Interviewer: The binder, a nanobody, covers a patch made largely of strands from both ends of its target, Congerin-1, a sugar-binding protein of the conger eel.

The target sequence is SGGLQVKNFDFTVGKFLTVGGFINNSPQRFSVNVGESMNSLSLHLDHRFNYGADQNTIVMNSTLKGDNGWETEQRSTNFTLSAGQYFEITLSYDINKFYIDILDGPNLEFPNRYSKEFLPFLSLAGDARLTLVKE

The starting nanobody is QVQLQESGGGLVQAGGSLRLSCKASGITVSSYLMTWYRQAPGKERELVALITSGGSTGTVDSVKGRFTISRDNVQNTVYLEMNNLKPEDTAVYYCNATNERTRREYWGQGTQVTVSS

Predicted structure:
């Protein structure tokens, strides 16, 4: 299951999208995803607390073919999120890059591999509860 | 004083439909993130559906295609249309309003939905 799916955003180049909420008390992972659909994600932003071999790692990727088309991962170990705490993530992008601002945490970048200028789809999946979506 | 008043719950047979209403006073629903949650006995409260101030809507996978959230700005009311109800949808349903700037939340008192097999 993919968790919460939100459609029909006006998330264009140069705009900001902020999502926030609370991380579960015993999380394995949660992801914030933006794209055109669940099968066409320009940014998959996965916060792995304890998932497989990953501990406290941010994993970023993109896909045009859902689970059958994941590209090369980019990773960050600058992990500041904690179980049970509030999180807030602000996203923006231009034709070349996504800019990821994690409240009280790192600023990350990720390539806009598909050069999309309009991303109407948002999902949040995994071990967090969404309480804020600001567009 | 902000008040959120849920209504429309009740007992319904599996496969049936209900429409929940959340009538707000003290806030304007189009200026808030409006969310329906539910809580079944012995379980944690879980998000079901939301509508953003900009009008974008979202649902969780377990209700996708069956539940629809909508908003009537004239009546200052948010709705949850529930179709093809299943016994696992049995819960108290709560309306939540979240100020996206300040993150302040308001909750309704809840309305019971019971789906019999």
């Amino acid at each position: 299951s993919g968790g919460l799916q939100v459609k029909n955003f006006d998330f264009t180049v140069g705009k900001f999208l902020t999502v926030g909420g609370f991380i579960n008390n015993s999380p394995q992972r949660f992801s914030v995803n933006v794209g055109e659909s669940m099968n066409s994600l320009s940014l998959h932003l996965d916060h792995r607390f304890n998932y497989g071999a990953d501990q406290n790692t941010i994993v970023m990727n993109s896909t045009l073919k859902g689970d059958n088309g994941w590209e090369t991962e980019q990773r960050s170990t600058n992990f500041t999120l904690s179980a049970g705490q509030y999180f807030e993530i602000t996203l923006s992008y231009d034709i070349n890059k996504f800019y990821i601002d994690i409240l009280d945490g790192p600023n990350l970048e990720f390539p806009n591999r598909y050069s999309k200028e309009f991303l109407p789809f948002l999902s949040l999946a995994g071990d967090a509860r969404l309480t804020l979506v600001k567009e | 004083q902000v008040q959120l008043q849920e209504s429309g719950g009740g007992l319904v047979q599996a496969g049936g439909s209900l429409r929940l209403s959340c009538k707000a006073s003290g806030i304007t629903v189009s200026s808030y993130l409006m969310t329906w949650y539910r809580q079944a006995p012995g379980k944690e409260r879980e998000l079901v559906a939301l509508i953003t101030s900009g009008g974008s809507t979202g649902t969780v996978d377990s209700v996708k295609g069956r539940f629809t959230i909508s908003r009537d700005n004239v009546q200052n009311t948010v709705y949850l249309e529930m179709n093809n109800l299943k016994p696992e949808d049995t819960a108290v349903y709560y309306c939540n309003a979240t100020n996206e700037r300040t993150r302040r939340e308001y909750w309704g008192q809840g309305t019971q939905v019971t789906v019999s097999s």

How do they meet?

Designer: Numbering runs sequentially along each chain, without an antibody scheme. The binder's CDR2 loop and nearby framework lie along target residues G2 to F9, while CDR3 reaches target Y86, E88, L132 and K134. None of these binders has been made or assayed, so structures and outcomes alike are predictions. Each variant is compared with the best design so far, the incumbent.

Interviewer: What happens with S53T and R103K together?

Designer: Predicted affinity is higher, and this variant becomes the incumbent. CDR2 position 53 has no persistent target contact either way. In CDR3, lysine keeps arginine's salt bridge to target E88 but gives up its contact with Y86. Binder E100 gains a hydrogen bond to the backbone of target V133. Neither change can be credited alone.

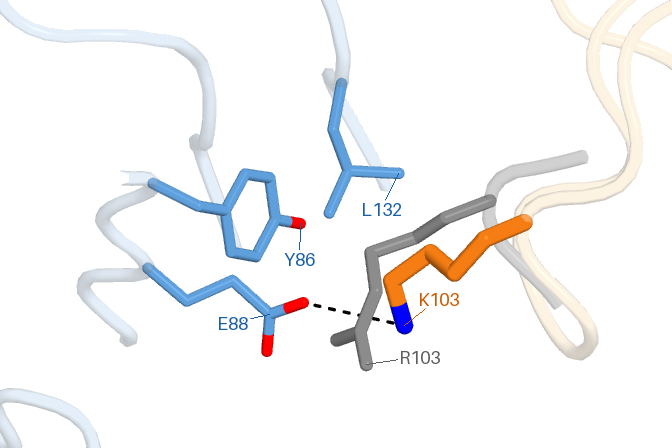
R103K near target Y86, E88 and L132, with the old side chain gray, the new one orange and target residues blue. Here and below, any dashes link polar atoms that lie close in one sampled model; the discussion ignores those that don't recur across predictions.

Interviewer: And T57F with G58M, in CDR2?

Designer: That variant is far less likely to bind, by the model. In the incumbent, T57 makes a backbone hydrogen bond with target K7, and G58 just grazes L4, Q5 and V6. The variant has no reliable placement on the target. Added bulk may disrupt the close approach of the backbones, but either change could be responsible.

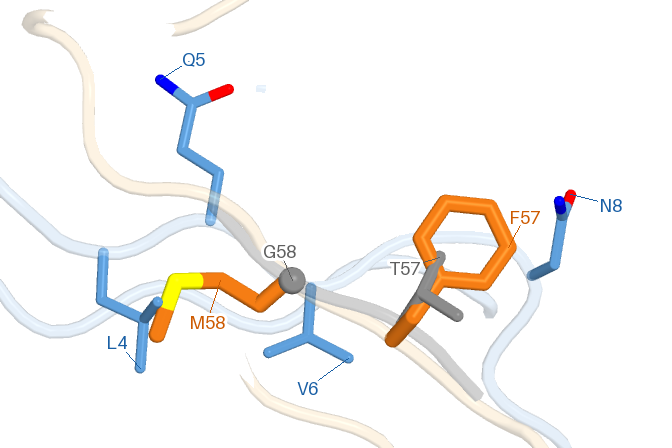
T57F and G58M laid onto the earlier design's pose, near target L4, Q5, V6 and N8.

Interviewer: What about S56D, in the same loop?

Designer: It is expected to reduce affinity sharply. Serine hydrogen-bonds to the backbone of target N8 and rests against F9; with aspartate, the model settles on no convincing complex. Target D10 and E135 are nearby, so repulsion between negative charges is a plausible cause.

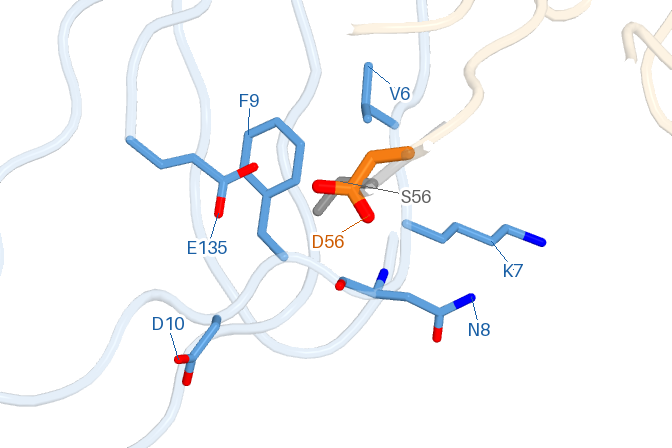
S56D beside target V6 to D10 and E135.

Interviewer: How does L33I fare in CDR1?

Designer: The modelled interface deteriorates greatly. Leucine only brushes target T131, L132 and V133, whereas isoleucine sits against L132. Binder L47 also gains contact with target L4, but binder D61 and E100 lose hydrogen bonds to the backbones of target G3 and V133. Isoleucine branches closer to the backbone and may shift the fit, though the contacts hardly explain so large a drop.

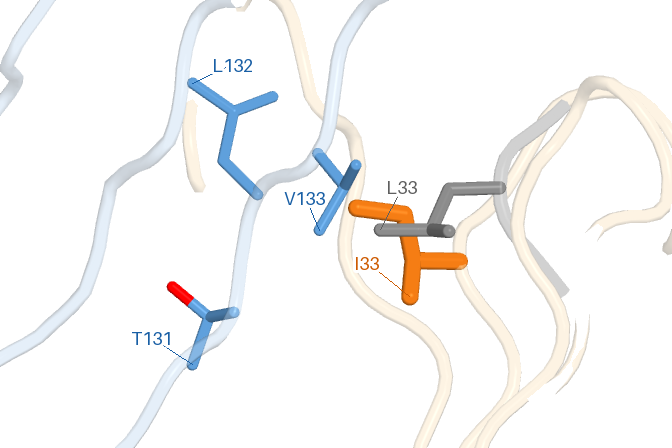
L33I beside target T131, L132 and V133.

Interviewer: What does S56T do?

Designer: It is expected to hurt badly. Serine's contacts with target N8 and F9 give way to a complex the model cannot place with confidence. Threonine keeps the hydroxyl and adds no charge, so I suspect its extra methyl, branching right next to the backbone, is hard to accommodate.

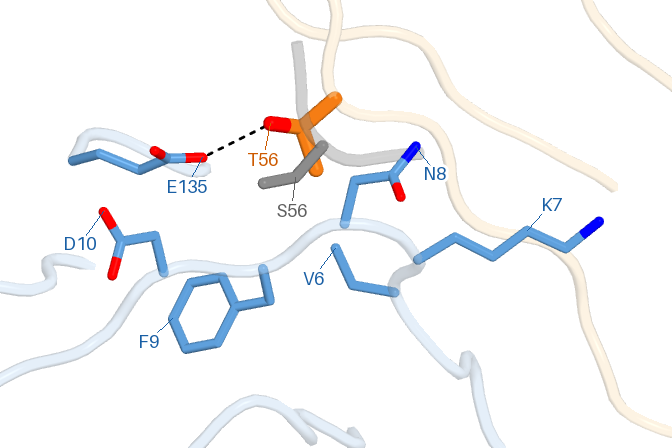
S56T beside target V6 to D10 and E135.

Interviewer: And K103Y, in CDR3?

Designer: Predicted affinity is lower. Tyrosine hydrogen-bonds to target E88 and leans on L132, but lysine's salt bridge is gone. So are the hydrogen bonds from binder D61 and E100 to the target backbone. A positive charge seems to suit E88 better than a neutral ring does.

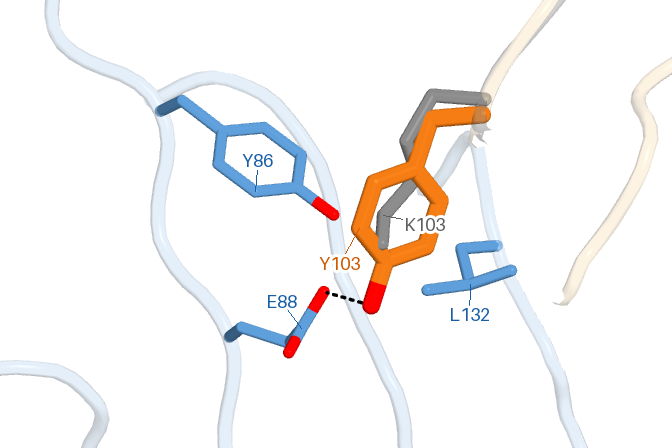
K103Y near target Y86, E88 and L132.

Interviewer: What comes of pairing N99D with R101N?

Designer: The modelled interface improves, and both changes are carried forward. Neither CDR3 position has a lasting target contact beforehand, and D99 still has none. N101, however, hydrogen-bonds to target K134, and binder L50 gains contact with target V6. Making the loop less positive may ease its approach to that lysine, although the two changes cannot be separated.

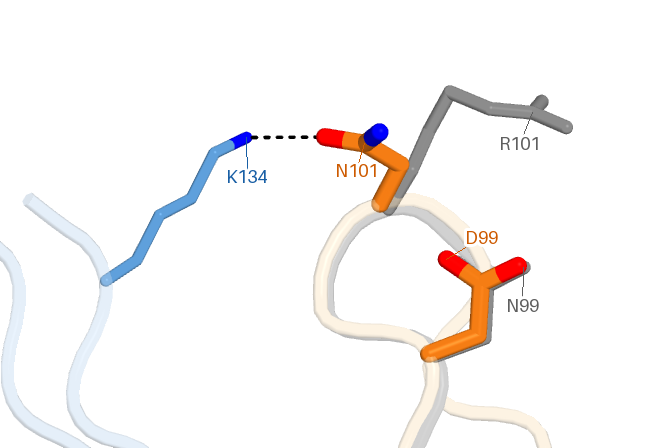
N99D and R101N, shown with target K134.

Interviewer: What about T98H, just before them?

Designer: By the model, it is less likely to bind. Threonine skims target T131, and histidine only skims T131 and L132. Meanwhile binder L50 and V60 lose contact with target V6 and L4, and binder E100 loses its hydrogen bond to V133. The larger ring may nudge the binder out of position while offering little in return.

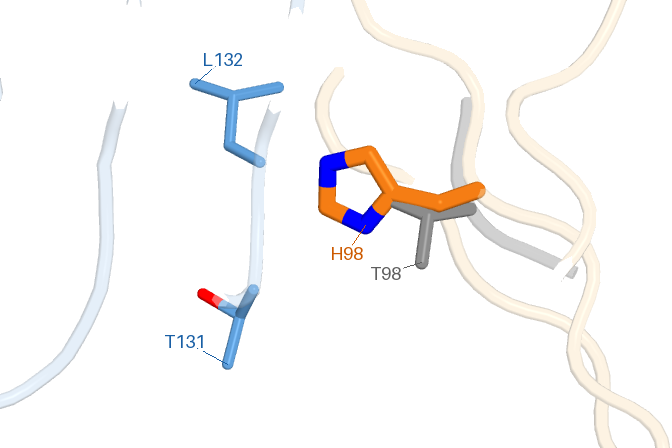
T98H near target T131 and L132.

Interviewer: How does T59K compare?

Designer: Predicted affinity is about the same, so the incumbent stays. Either residue at this CDR2 position makes the backbone hydrogen bond with target Q5, which probably explains the tolerance. Binder V60 loses contact with target L4, and binder K64 lets go of Q5, at no evident net cost.

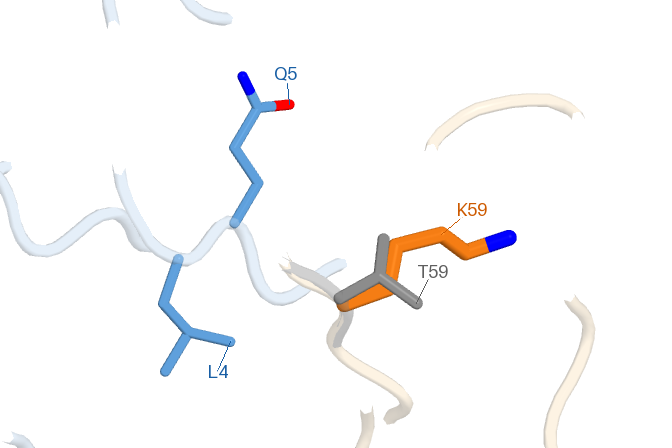
T59K beside target L4 and Q5.

Interviewer: And T57E?

Designer: It is expected to make little difference, and threonine is retained. Glutamate preserves the backbone hydrogen bond with target K7, though binder L50 loses contact with target V6. Position 57 appears to work mainly through its backbone. That still doesn't establish whether phenylalanine alone would fit there.

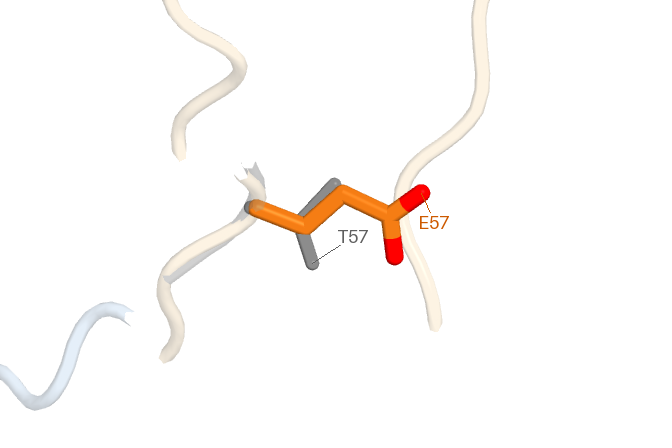
T57E, with no target residue close enough to be drawn.

Interviewer: What happens with L50F, at the start of CDR2?

Designer: Predicted affinity is much lower. Leucine touches target V6, while phenylalanine reaches L4, V6, L130 and V133. A ring suits those hydrophobic neighbors chemically, so the contacts alone don't explain the result. It may be too bulky for the space, in which case touching more residues reflects crowding.

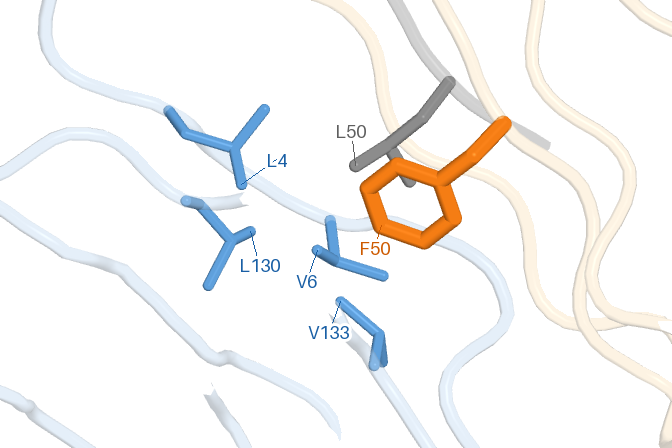
L50F among target L4, V6, L130 and V133.

Interviewer: What about S56R?

Designer: It is expected to enhance affinity, and becomes the incumbent. Arginine keeps the hydrogen bond to the backbone of target N8, lies along N8, F9 and E135, and forms a salt bridge with E135. A flexible, positive side chain plausibly suits this acidic neighborhood.

Elsewhere, binder L33 meets target T131, binder Y37 hydrogen-bonds to target R129, and binder L50 shifts from target V6 to L4. Binder T52 loses its hydrogen bond to target E135, and binder E100 its contact with K134.

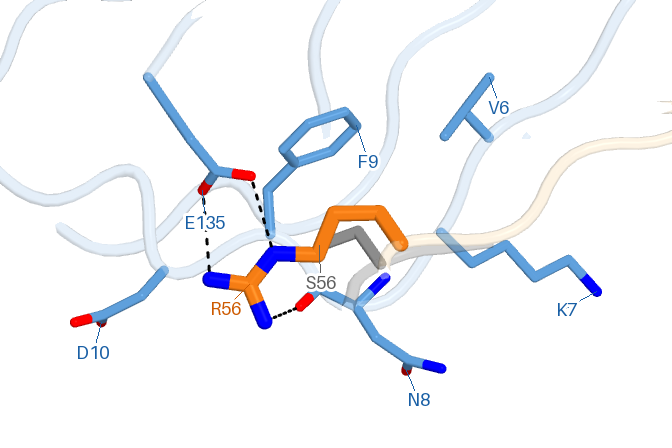
S56R beside target V6 to D10 and E135.

Interviewer: And R56A from there?

Designer: The modelled interface improves, so alanine takes over. It keeps only the contact with target F9, giving up the salt bridge and the hydrogen bond to N8. Binder T52 regains target E135, L50 regains V6, and E100 regains K134, while binder L33, Y37 and L47 lose contacts with target T131, R129 and L4.

Arginine's salt bridge is evidently dispensable, and it may have competed with T52 for E135. Across these variants, position 56 seems to accept side chains that are neither acidic nor branched next to the backbone.

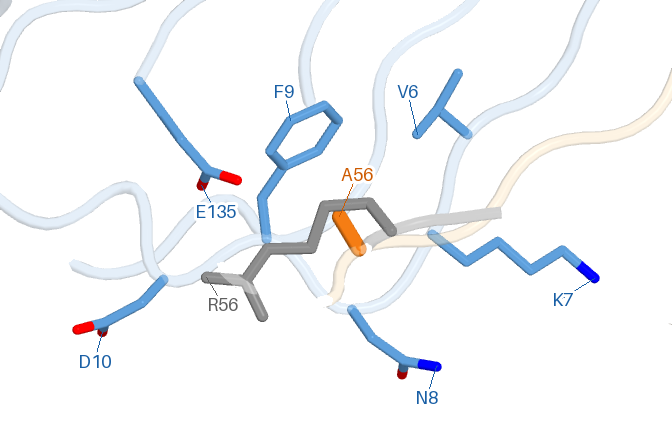
R56A beside target V6 to D10 and E135.

Interviewer: What does G54D do in that loop?

Designer: It is expected to reduce affinity greatly. Glycine makes only glancing contact with target E135, whereas aspartate presses a negative charge against it. Binder E100 gains contact with target L132 and a hydrogen bond to the backbone of V133, but these don't compensate. Repulsion is a likely cause, and the loop may also need glycine's flexibility.

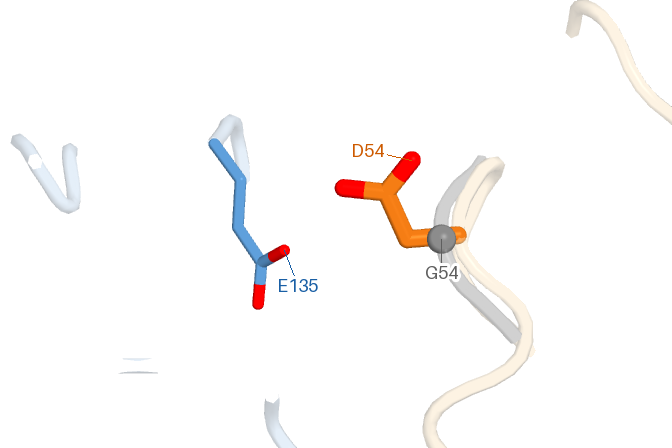
G54D beside target E135.

Interviewer: And G54E together with A56S?

Designer: The model makes that variant far less likely to bind. Glutamate lies against target E135, which glycine scarcely reaches. Serine trades alanine's contact with target F9 for a hydrogen bond to the N8 backbone. Binder L50 moves from target V6 to L4, V60 gains L4, and D61 hydrogen-bonds to Q5. The result resembles G54D, which casts suspicion on the acid at 54, but the serine may contribute too.

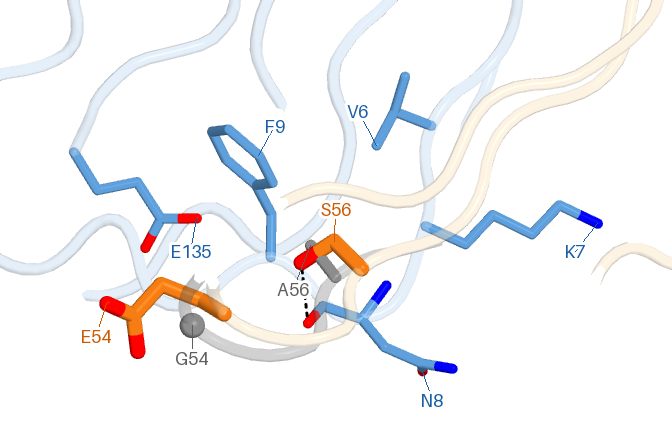
G54E and A56S near target V6 to F9 and E135.

Interviewer: Which design comes out best overall?

Designer: The one carrying S53T, S56A, N99D, R101N and R103K. Its predicted affinity is far higher than the starting design's, and its interface is modelled with confidence.

Its sequence is QVQLQESGGGLVQAGGSLRLSCKASGITVSSYLMTWYRQAPGKERELVALITTGGATGTVDSVKGRFTISRDNVQNTVYLEMNNLKPEDTAVYYCNATDENTKREYWGQGTQVTVSS

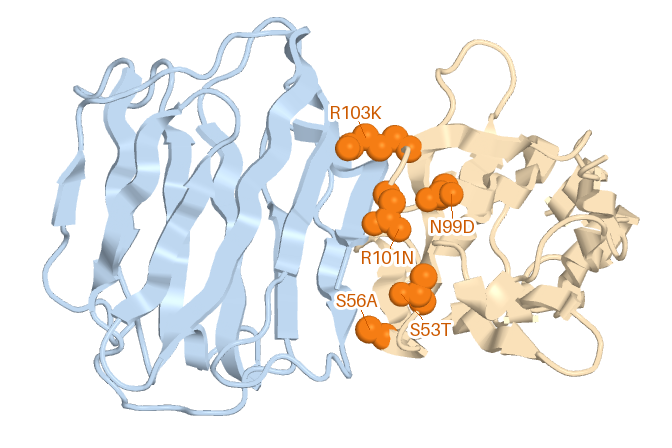
The whole final complex, with the target pale blue, the binder pale orange and side chains that differ from the start as orange spheres.

Interviewer: So what does this target want from a binder?

Designer: The predictions favor a binder whose backbone pairs with the target's first strand and the residue before it: binder 57 with K7, 59 with Q5, and 61 with G3. Side chains have some freedom there, with glutamate tolerated at 57 and lysine at 59. Binder K64 adds a hydrogen bond to Q5.

Around that pairing, they favor modest side chains: leucine at 33 against target L132, leucine at 50 against V6, alanine at 56 against F9, and threonine at 52 touching V133 and hydrogen-bonding to E135. In CDR3, they favor a positive residue at 103 for target E88; in the final model K103 also touches Y86. Target K134 is met by binder E100 and a neutral, polar N101.

They argue against acids at 54 or 56 near target E135, threonine at 56, isoleucine at 33, rings at 50, 98 or 103, and enlarging 57 and 58 together. In these models, an added contact is worth little if it disturbs the fit around it.